# Fitting a minibinder to an arginine-rich site on a DUF2726 protein

Arginine is a complicated partner for a binder: its tip is positively charged and donates hydrogen bonds, while its stem can lie against nonpolar groups. The mostly helical site studied here, on a DUF2726 domain-containing protein from Deinococcus ficus, mixes arginines with small or hydrophobic residues. The problem was how to arrange charge and bulk against that surface. Every complex described was modelled, so all binding outcomes are predictions rather than measurements.

Target sequence: MAALVLTVALQLWLRRLPVREAPAGMRVRTSGAGGYAQRAVLNVGEQSARQALVAALPNGYHVLPCVRVLDFVDVPAAMKPRLMGHVDLLVVDRRFTPVVVVEVDGPFHHTPQQRRRDAAKDHALRMAGIPVVRVAARGRQTGQDLYRQVQPHL

Starting binder sequence: MYRRYTKAEVAALIDAFFDADNPEALSALSPDARRDFLEYRRRRGLDGPPDIDEFLSFLHELWRRAR

Modelled complex:
């Protein structure tokens, strides 16, 4: 009687608990004070992509997370206010020279102003000769899939 | 030929382009800049509606030439 009901309830509860993974776009936040708090540098999808890429890349490459464009691209002075953003992942060689940018695309689109800022970033990277690979945040990509997309630029 | 632009004038064109509400980039350009952008496209054989990358390439060329 009660034991059967509890068993069924537990089974349904257990099946729900392991099903939930953090959304790909979530950036895990820890506690803080006074409106200040730390959070993960990368969201879950970006972290997963980085881990898979690190595992697949040959020795001699590093995958730097969350790098500001202005830290690795020289741009015209008038463009600097429009290039204050970052790239998700930057693959560099042994001398920390940029090799390829990997962007982990989210599911949301931006205003016209944000699209222009994204286009300015893409333009700056292309003019600097730095290729960009885009991967879907929601898909589970293997390290081989990511490596295949990145390998032509190595 | 392109009119001569100062660095300050090109910076103002860049600001107007990025701050415009309308995605049509020609409306963000001054009359002189629109004429020069159309000449830029003509020299390169560019057809169809301009995209954002064409505007950025044009503005970069003006910046490189500006005093």

The 67-residue binder faced the site with helix 1, the following loop and helix 3. Each mutant was made from, and compared with, the current lead, initially the starting design.

## 1. W63M

Trp63, in binder helix 3, rested against target Pro76 and Ala78. Replacing it with methionine was predicted to be tolerated. Met63 still met Pro76 and traded Ala78 for Met79, suggesting that a flexible hydrophobic chain could cover this nonpolar patch about as well as a ring. The lead kept tryptophan.

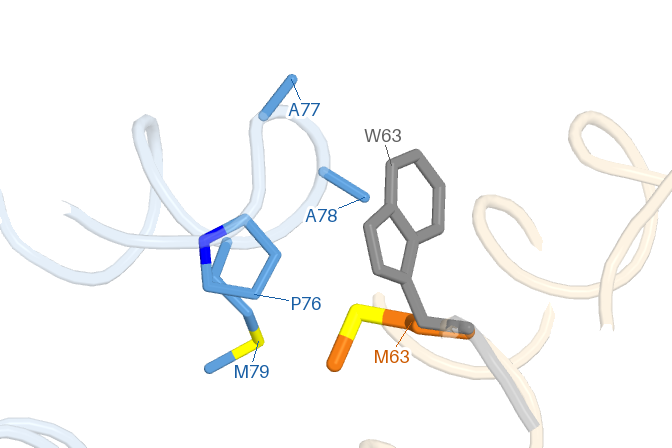
W63M beside target Pro76, Ala77, Ala78 and Met79, with the old side chain gray, the new one orange and target residues blue. The close-ups each come from a single predicted structure, whose polar contacts are dashed; the text goes by what most predictions agree on, which may be fewer bonds.

## 2. L59F

Leu59, also in helix 3, had no persistent contact with the target. With phenylalanine there, predicted affinity increased, and this mutant became the current lead. Phe59 made no lasting target contact either, although binder Ile52 now reached target Arg115. The larger ring may have adjusted the binder's internal packing, but the contacts did not establish a cause.

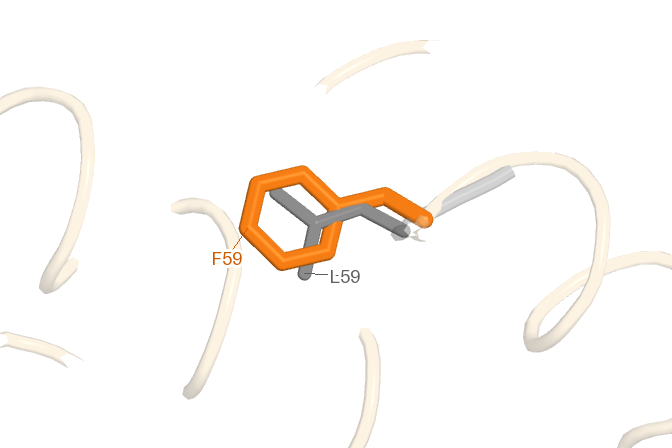
L59F, with no target residue near enough to draw.

## 3. A25S

Binder Ala25 sat in the loop without a regular partner on the target. Serine left predicted binding unchanged and was not adopted. Its hydroxyl found no stable target contact, so the added polarity apparently had little to act on.

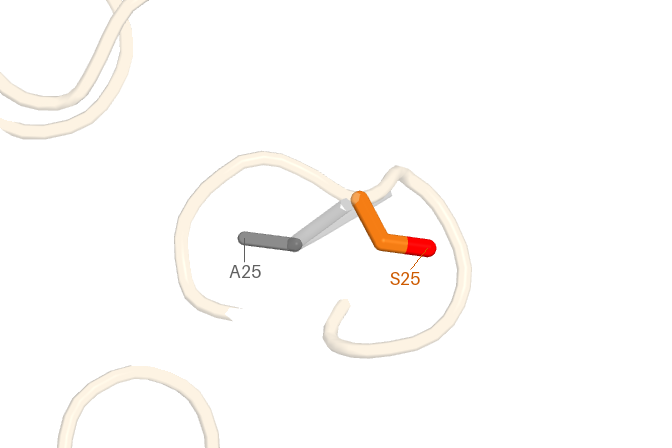
A25S, with no target residue within drawing range.

## 4. D19L

Asp19, in binder helix 1, formed a salt bridge with target Arg82. The modelled interaction got weaker with leucine, and the lead retained aspartate. Leu19 only grazed Arg82 and Gln113. Helix 3 also lost the contacts of Ile52 with target Arg115 and Leu56 with Ala119, along with the hydrogen bond from Asp53 to His123. Removing the charge pair probably loosened the fit well beyond the mutated position.

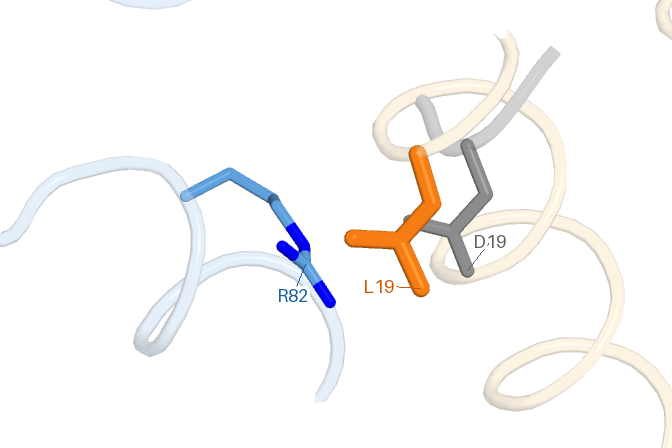
D19L next to target Arg82.

## 5. I52D

Ile52, in binder helix 3, lay against target Arg115, Arg116 and Ala119. Aspartate was predicted to be advantageous, and the current lead now carried L59F/I52D.

Asp52 formed a salt bridge with Arg115 while staying against Arg116 and Ala119. Binder Pro23 gained a backbone hydrogen bond to Arg115, whereas Trp63 lost contact with target Ala77. A carboxylate likely suited this spot because it complemented a charge that isoleucine could only sit beside.

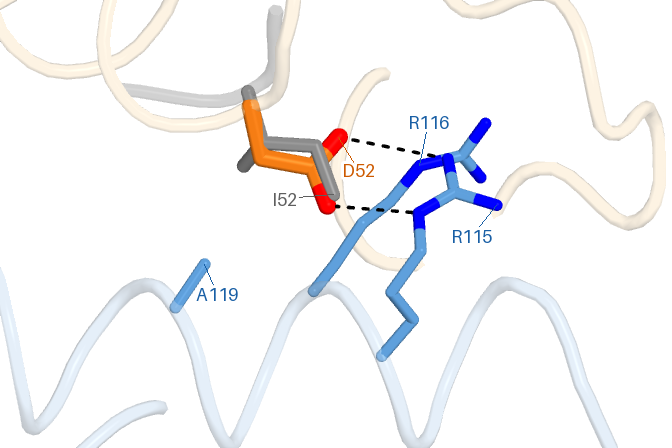
I52D among target Arg115, Arg116 and Ala119.

## 6. F18R

Phe18, in binder helix 1, nestled among target Met79, Arg82, Arg116 and Ala120. Arginine was predicted to be severely damaging and was discarded. The mutant could not be placed reliably on the target, leaving no new contacts to interpret. A plausible cause was repulsion from forcing a long, positive side chain between target arginines.

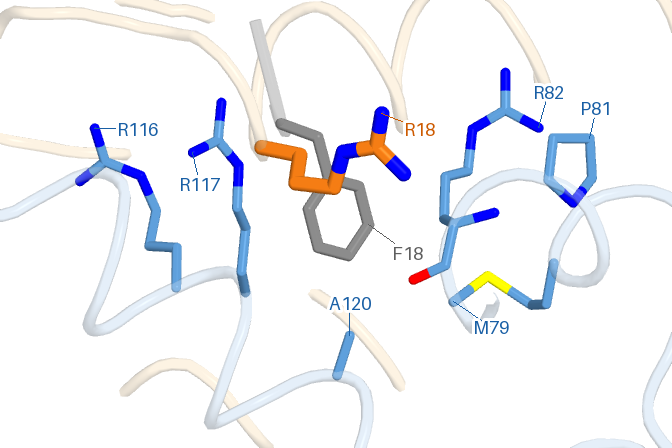
F18R with target Met79, Pro81, Arg82, Arg116, Arg117 and Ala120.

## 7. D21G

Asp21, in the binder loop, hydrogen-bonded to target Gln113. Predicted affinity held steady with glycine, and the lead stayed as it was. Gly21 merely brushed Pro112 and Gln113, and binder His60 lost contact with target Met127. The hydrogen bond seemed to contribute little, perhaps because water could replace it.

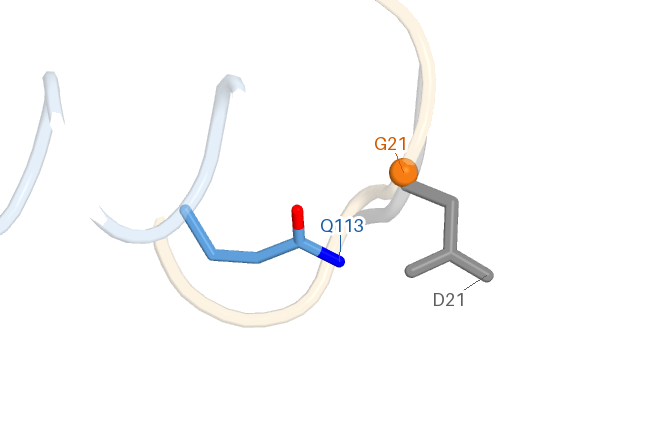
D21G near target Gln113.

## 8. A25S

In the current lead, binder Ala25 now lay at the fringe of target Arg116. Serine was again predicted to be tolerated, and again was not retained. Ser25 had no consistent target contact, and the backbone hydrogen bond between binder Pro23 and target Arg115 disappeared. Neither interaction appeared to matter much.

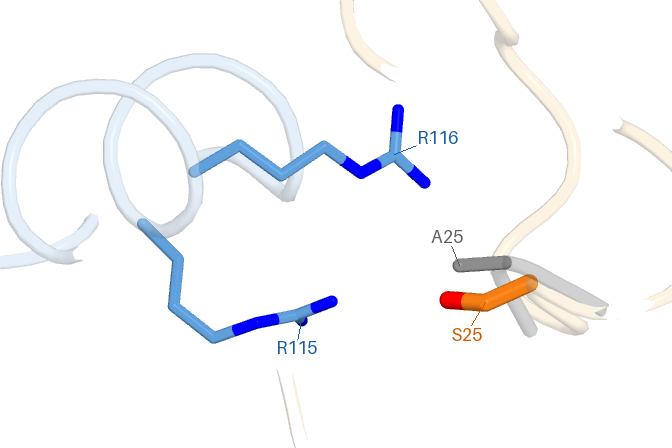
A25S in the vicinity of target Arg115 and Arg116.

## 9. D52Q

Binder Asp52 paired with target Arg115 and sat against Arg116 and Ala119. On mutation to glutamine, predicted affinity decreased sharply, so aspartate stayed.

Gln52 remained against Arg116 and Ala119 but lacked the salt bridge. Binder Asp21, Asn22 and Pro23 lost their hydrogen bonds to target Gln113, Arg116 and Arg115, respectively. A new Phe18 backbone bond and a Pro23 contact, both with Arg116, did not compensate. Since aspartate outperformed both isoleucine and glutamine, negative charge was probably what counted here.

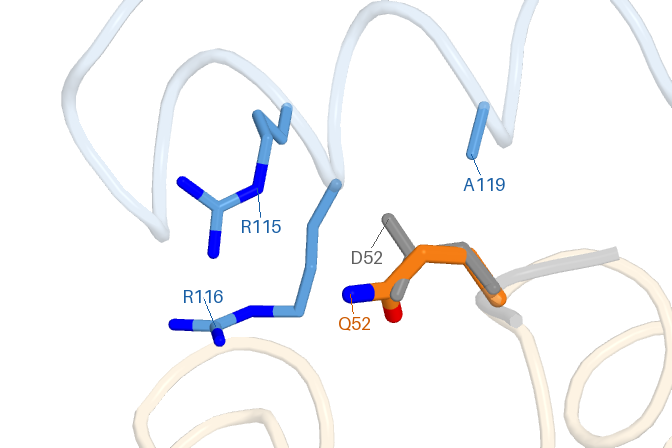
D52Q alongside target Arg115, Arg116 and Ala119.

## 10. D15W

Asp15, a turn before Asp19 in binder helix 1, also made a salt bridge with target Arg82. Tryptophan was predicted to diminish binding and was not kept. An indole can stack against arginine, but Trp15 made only glancing contact with Arg82, apparently too little to replace the charge pair.

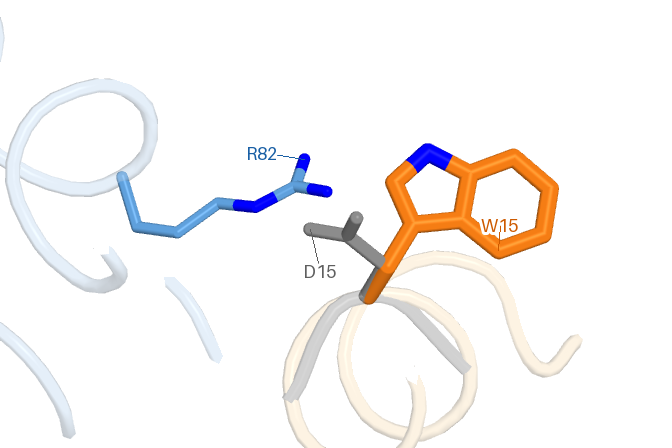
D15W beside target Arg82.

## 11. D53S

From binder helix 3, Asp53 formed a salt bridge with target Arg126. Predicted binding was reduced with serine, leaving the lead in place. Ser53 lost Arg126 and scarcely reached His123. The short, neutral side chain presumably had neither the reach nor the charge to hold the arginine.

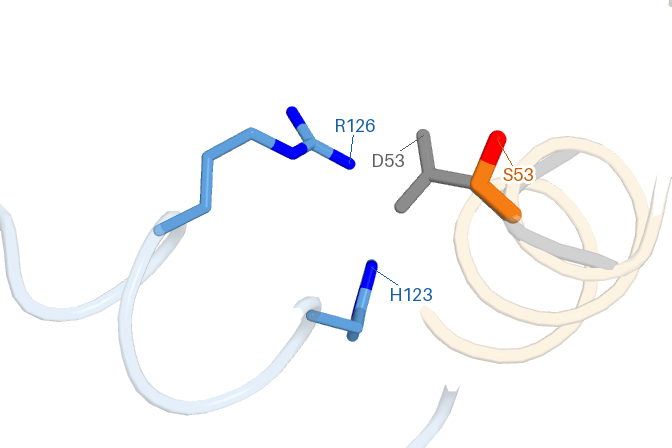
D53S with target His123 and Arg126.

## 12. F17W

Phe17, in binder helix 1, leaned against target Arg116 and hydrogen-bonded to it through the backbone. The modelled interaction got stronger with tryptophan, making L59F/I52D/F17W the current lead.

Trp17 preserved both interactions, and binder Asp19 gained a backbone hydrogen bond to target Gln113. The broader, electron-rich indole may have offered arginine a better surface, or it may have settled the end of the helix more favorably.

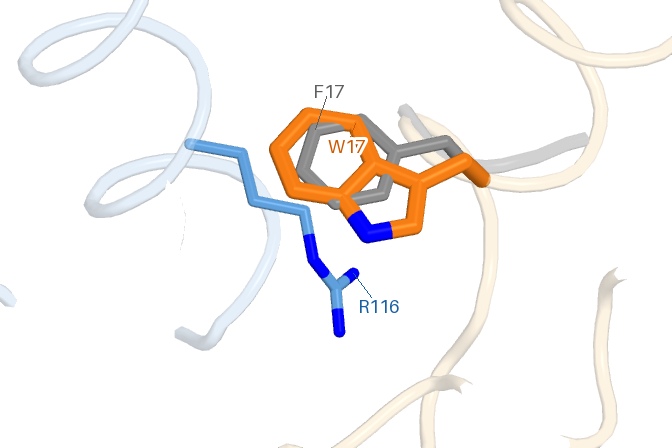
F17W against target Arg116.

## 13. P23D

Pro23, in the binder loop, was only marginally in contact with target Pro112, Arg115 and Arg116. Aspartate made no appreciable difference to predicted binding and was not carried forward. Asp23 nevertheless formed both a salt bridge and a backbone hydrogen bond with Arg115. That arginine already had binder Asp52 as a partner, and losing proline's rigidity may have offset any gain.

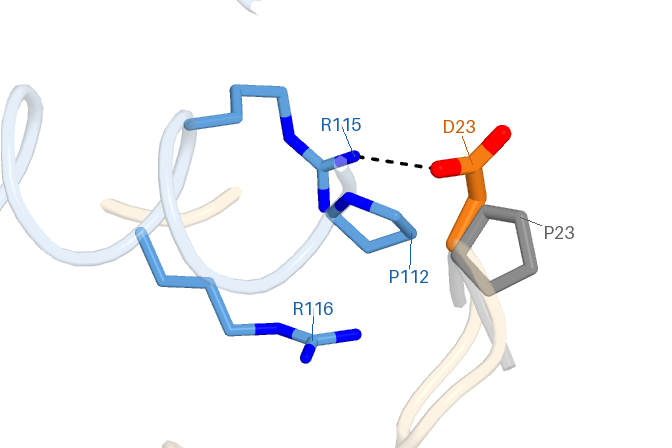
P23D near target Pro112, Arg115 and Arg116.

## 14. D21E

Binder Asp21 still held its hydrogen bond to target Gln113. Lengthening it to glutamate was predicted to be tolerated, and the lead was unchanged. Glu21 gave up the bond and just skimmed Pro112 and Gln113. Together with the glycine mutant, this suggested that the aspartate's bond was dispensable.

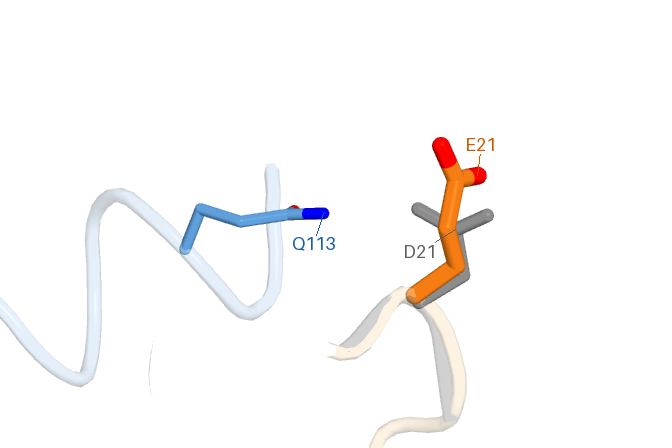
D21E next to target Gln113.

## 15. F18G

Binder Phe18 remained among target Met79, Arg82, Arg116 and Ala120. With glycine in its place, predicted binding was essentially unchanged, and the lead kept phenylalanine.

Gly18 had only faint contact with Arg82, Gln113 and Arg116. Binder Ala11 and Ile14 gained contact with target Ala78, and Ile14 also with Arg82, while Ser57 lost its hydrogen bond to Arg126. Helix 1 may have resettled to make up for the missing ring. The F18R result therefore more likely reflected what arginine introduced than what was removed, although that mutant predated Trp17.

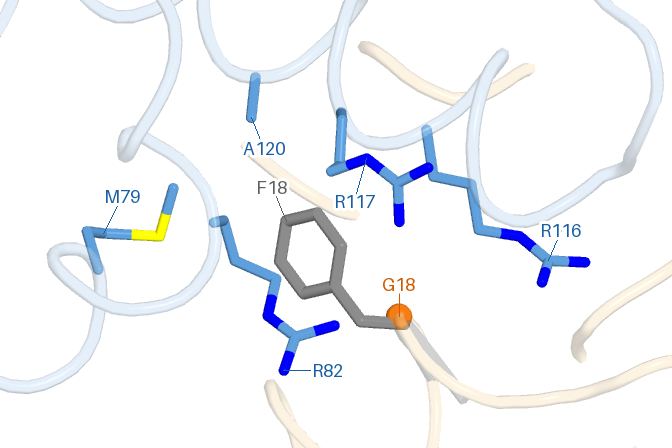
F18G with target Met79, Arg82, Arg116, Arg117 and Ala120.

## 16. N22P

Asn22, in the binder loop, made a backbone hydrogen bond to target Arg116. Proline was predicted to be damaging and was set aside. Pro22 rested against target Pro112, but the Arg116 bond was gone, as were the hydrogen bonds from binder Asp19 and Asp21 to Gln113. Proline's restricted backbone probably bent the loop away from the shape that presented these groups.

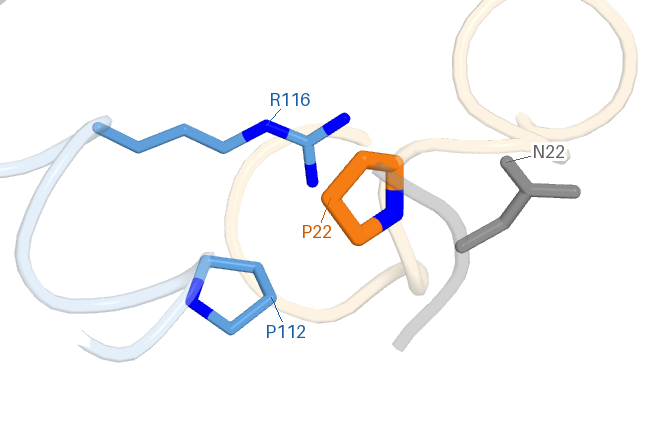
N22P between target Pro112 and Arg116.

## 17. P23E

Binder Pro23 still hovered at the edge of target Pro112, Arg115 and Arg116. The modelled interaction was about as strong with glutamate, so proline stayed.

Glu23 found no lasting target partner. Binder Asn22 exchanged its backbone bond to Arg116 for a hydrogen bond to Arg115 and contact with Pro112. Asp21 lost its bond to Gln113, and Phe18 reached Arg117. The loop seemed able to rearrange at little cost when new contacts replaced old ones.

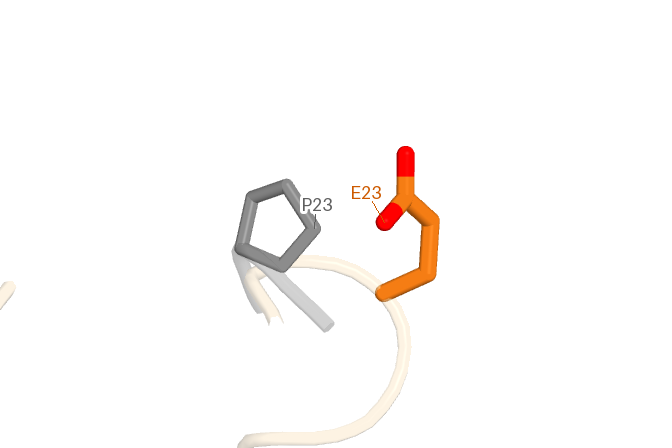
P23E, with the old binder overlaid on the new pose and no target residue close enough to draw.

## 18. A20L

Ala20, at the start of the binder loop, made backbone hydrogen bonds to target Gln113 and Arg116. Predicted affinity decreased with leucine, and alanine was retained. Leu20 kept the Arg116 bond but lost the one to Gln113, while binder Phe18 gained contact with target Arg117. The bulkier side chain may have kept the backbone from approaching as closely.

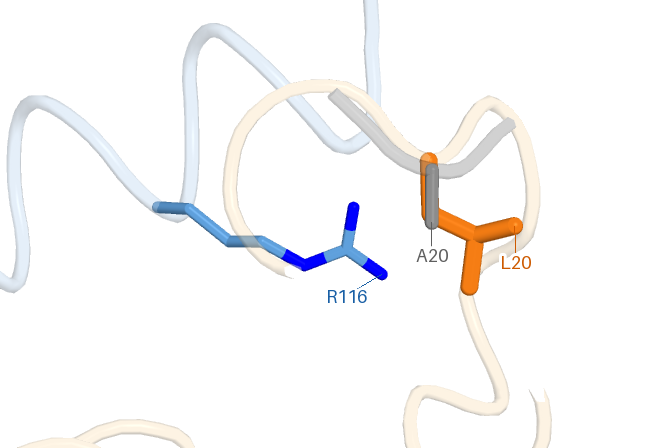
A20L beside target Arg116.

## The resulting design

The best design was F17W/I52D/L59F. Its predicted binding was greatly improved over the start, and its interface was modelled with confidence.

Final binder sequence: MYRRYTKAEVAALIDAWFDADNPEALSALSPDARRDFLEYRRRRGLDGPPDDDEFLSFFHELWRRAR

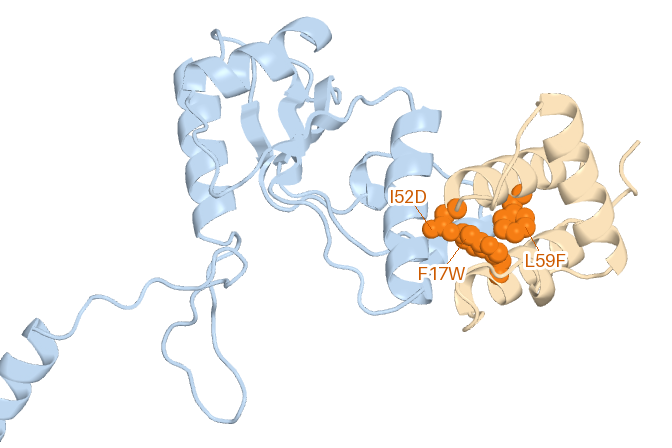
The whole final complex, with the target pale blue, the binder pale orange and side chains that differ from the start as orange spheres.

## What the target wants from a binder

The predictions favored carboxylates placed against specific target arginines: binder Asp15 and Asp19 at Arg82, Asp52 at Arg115, and Asp53 at Arg126. Every uncharged alternative tried at these positions had weaker predicted binding, whereas an extra acid at position 23 added nothing.

They also favored tryptophan over phenylalanine at binder position 17, against target Arg116, and phenylalanine over leucine at position 59, likely through an indirect effect. Binder Ile14, Phe18, Leu56, His60 and Trp63 covered the target's nonpolar patches, though position 18 tolerated glycine and position 63 methionine. The loop engaged target Gln113 and Arg116 largely through its backbone, with a small residue preferred at position 20 and latitude at positions 21, 23 and 25.

The changes to avoid, by these predictions, were removal of the anchoring acids, arginine at binder position 18, leucine-sized bulk at position 20 and proline at position 22.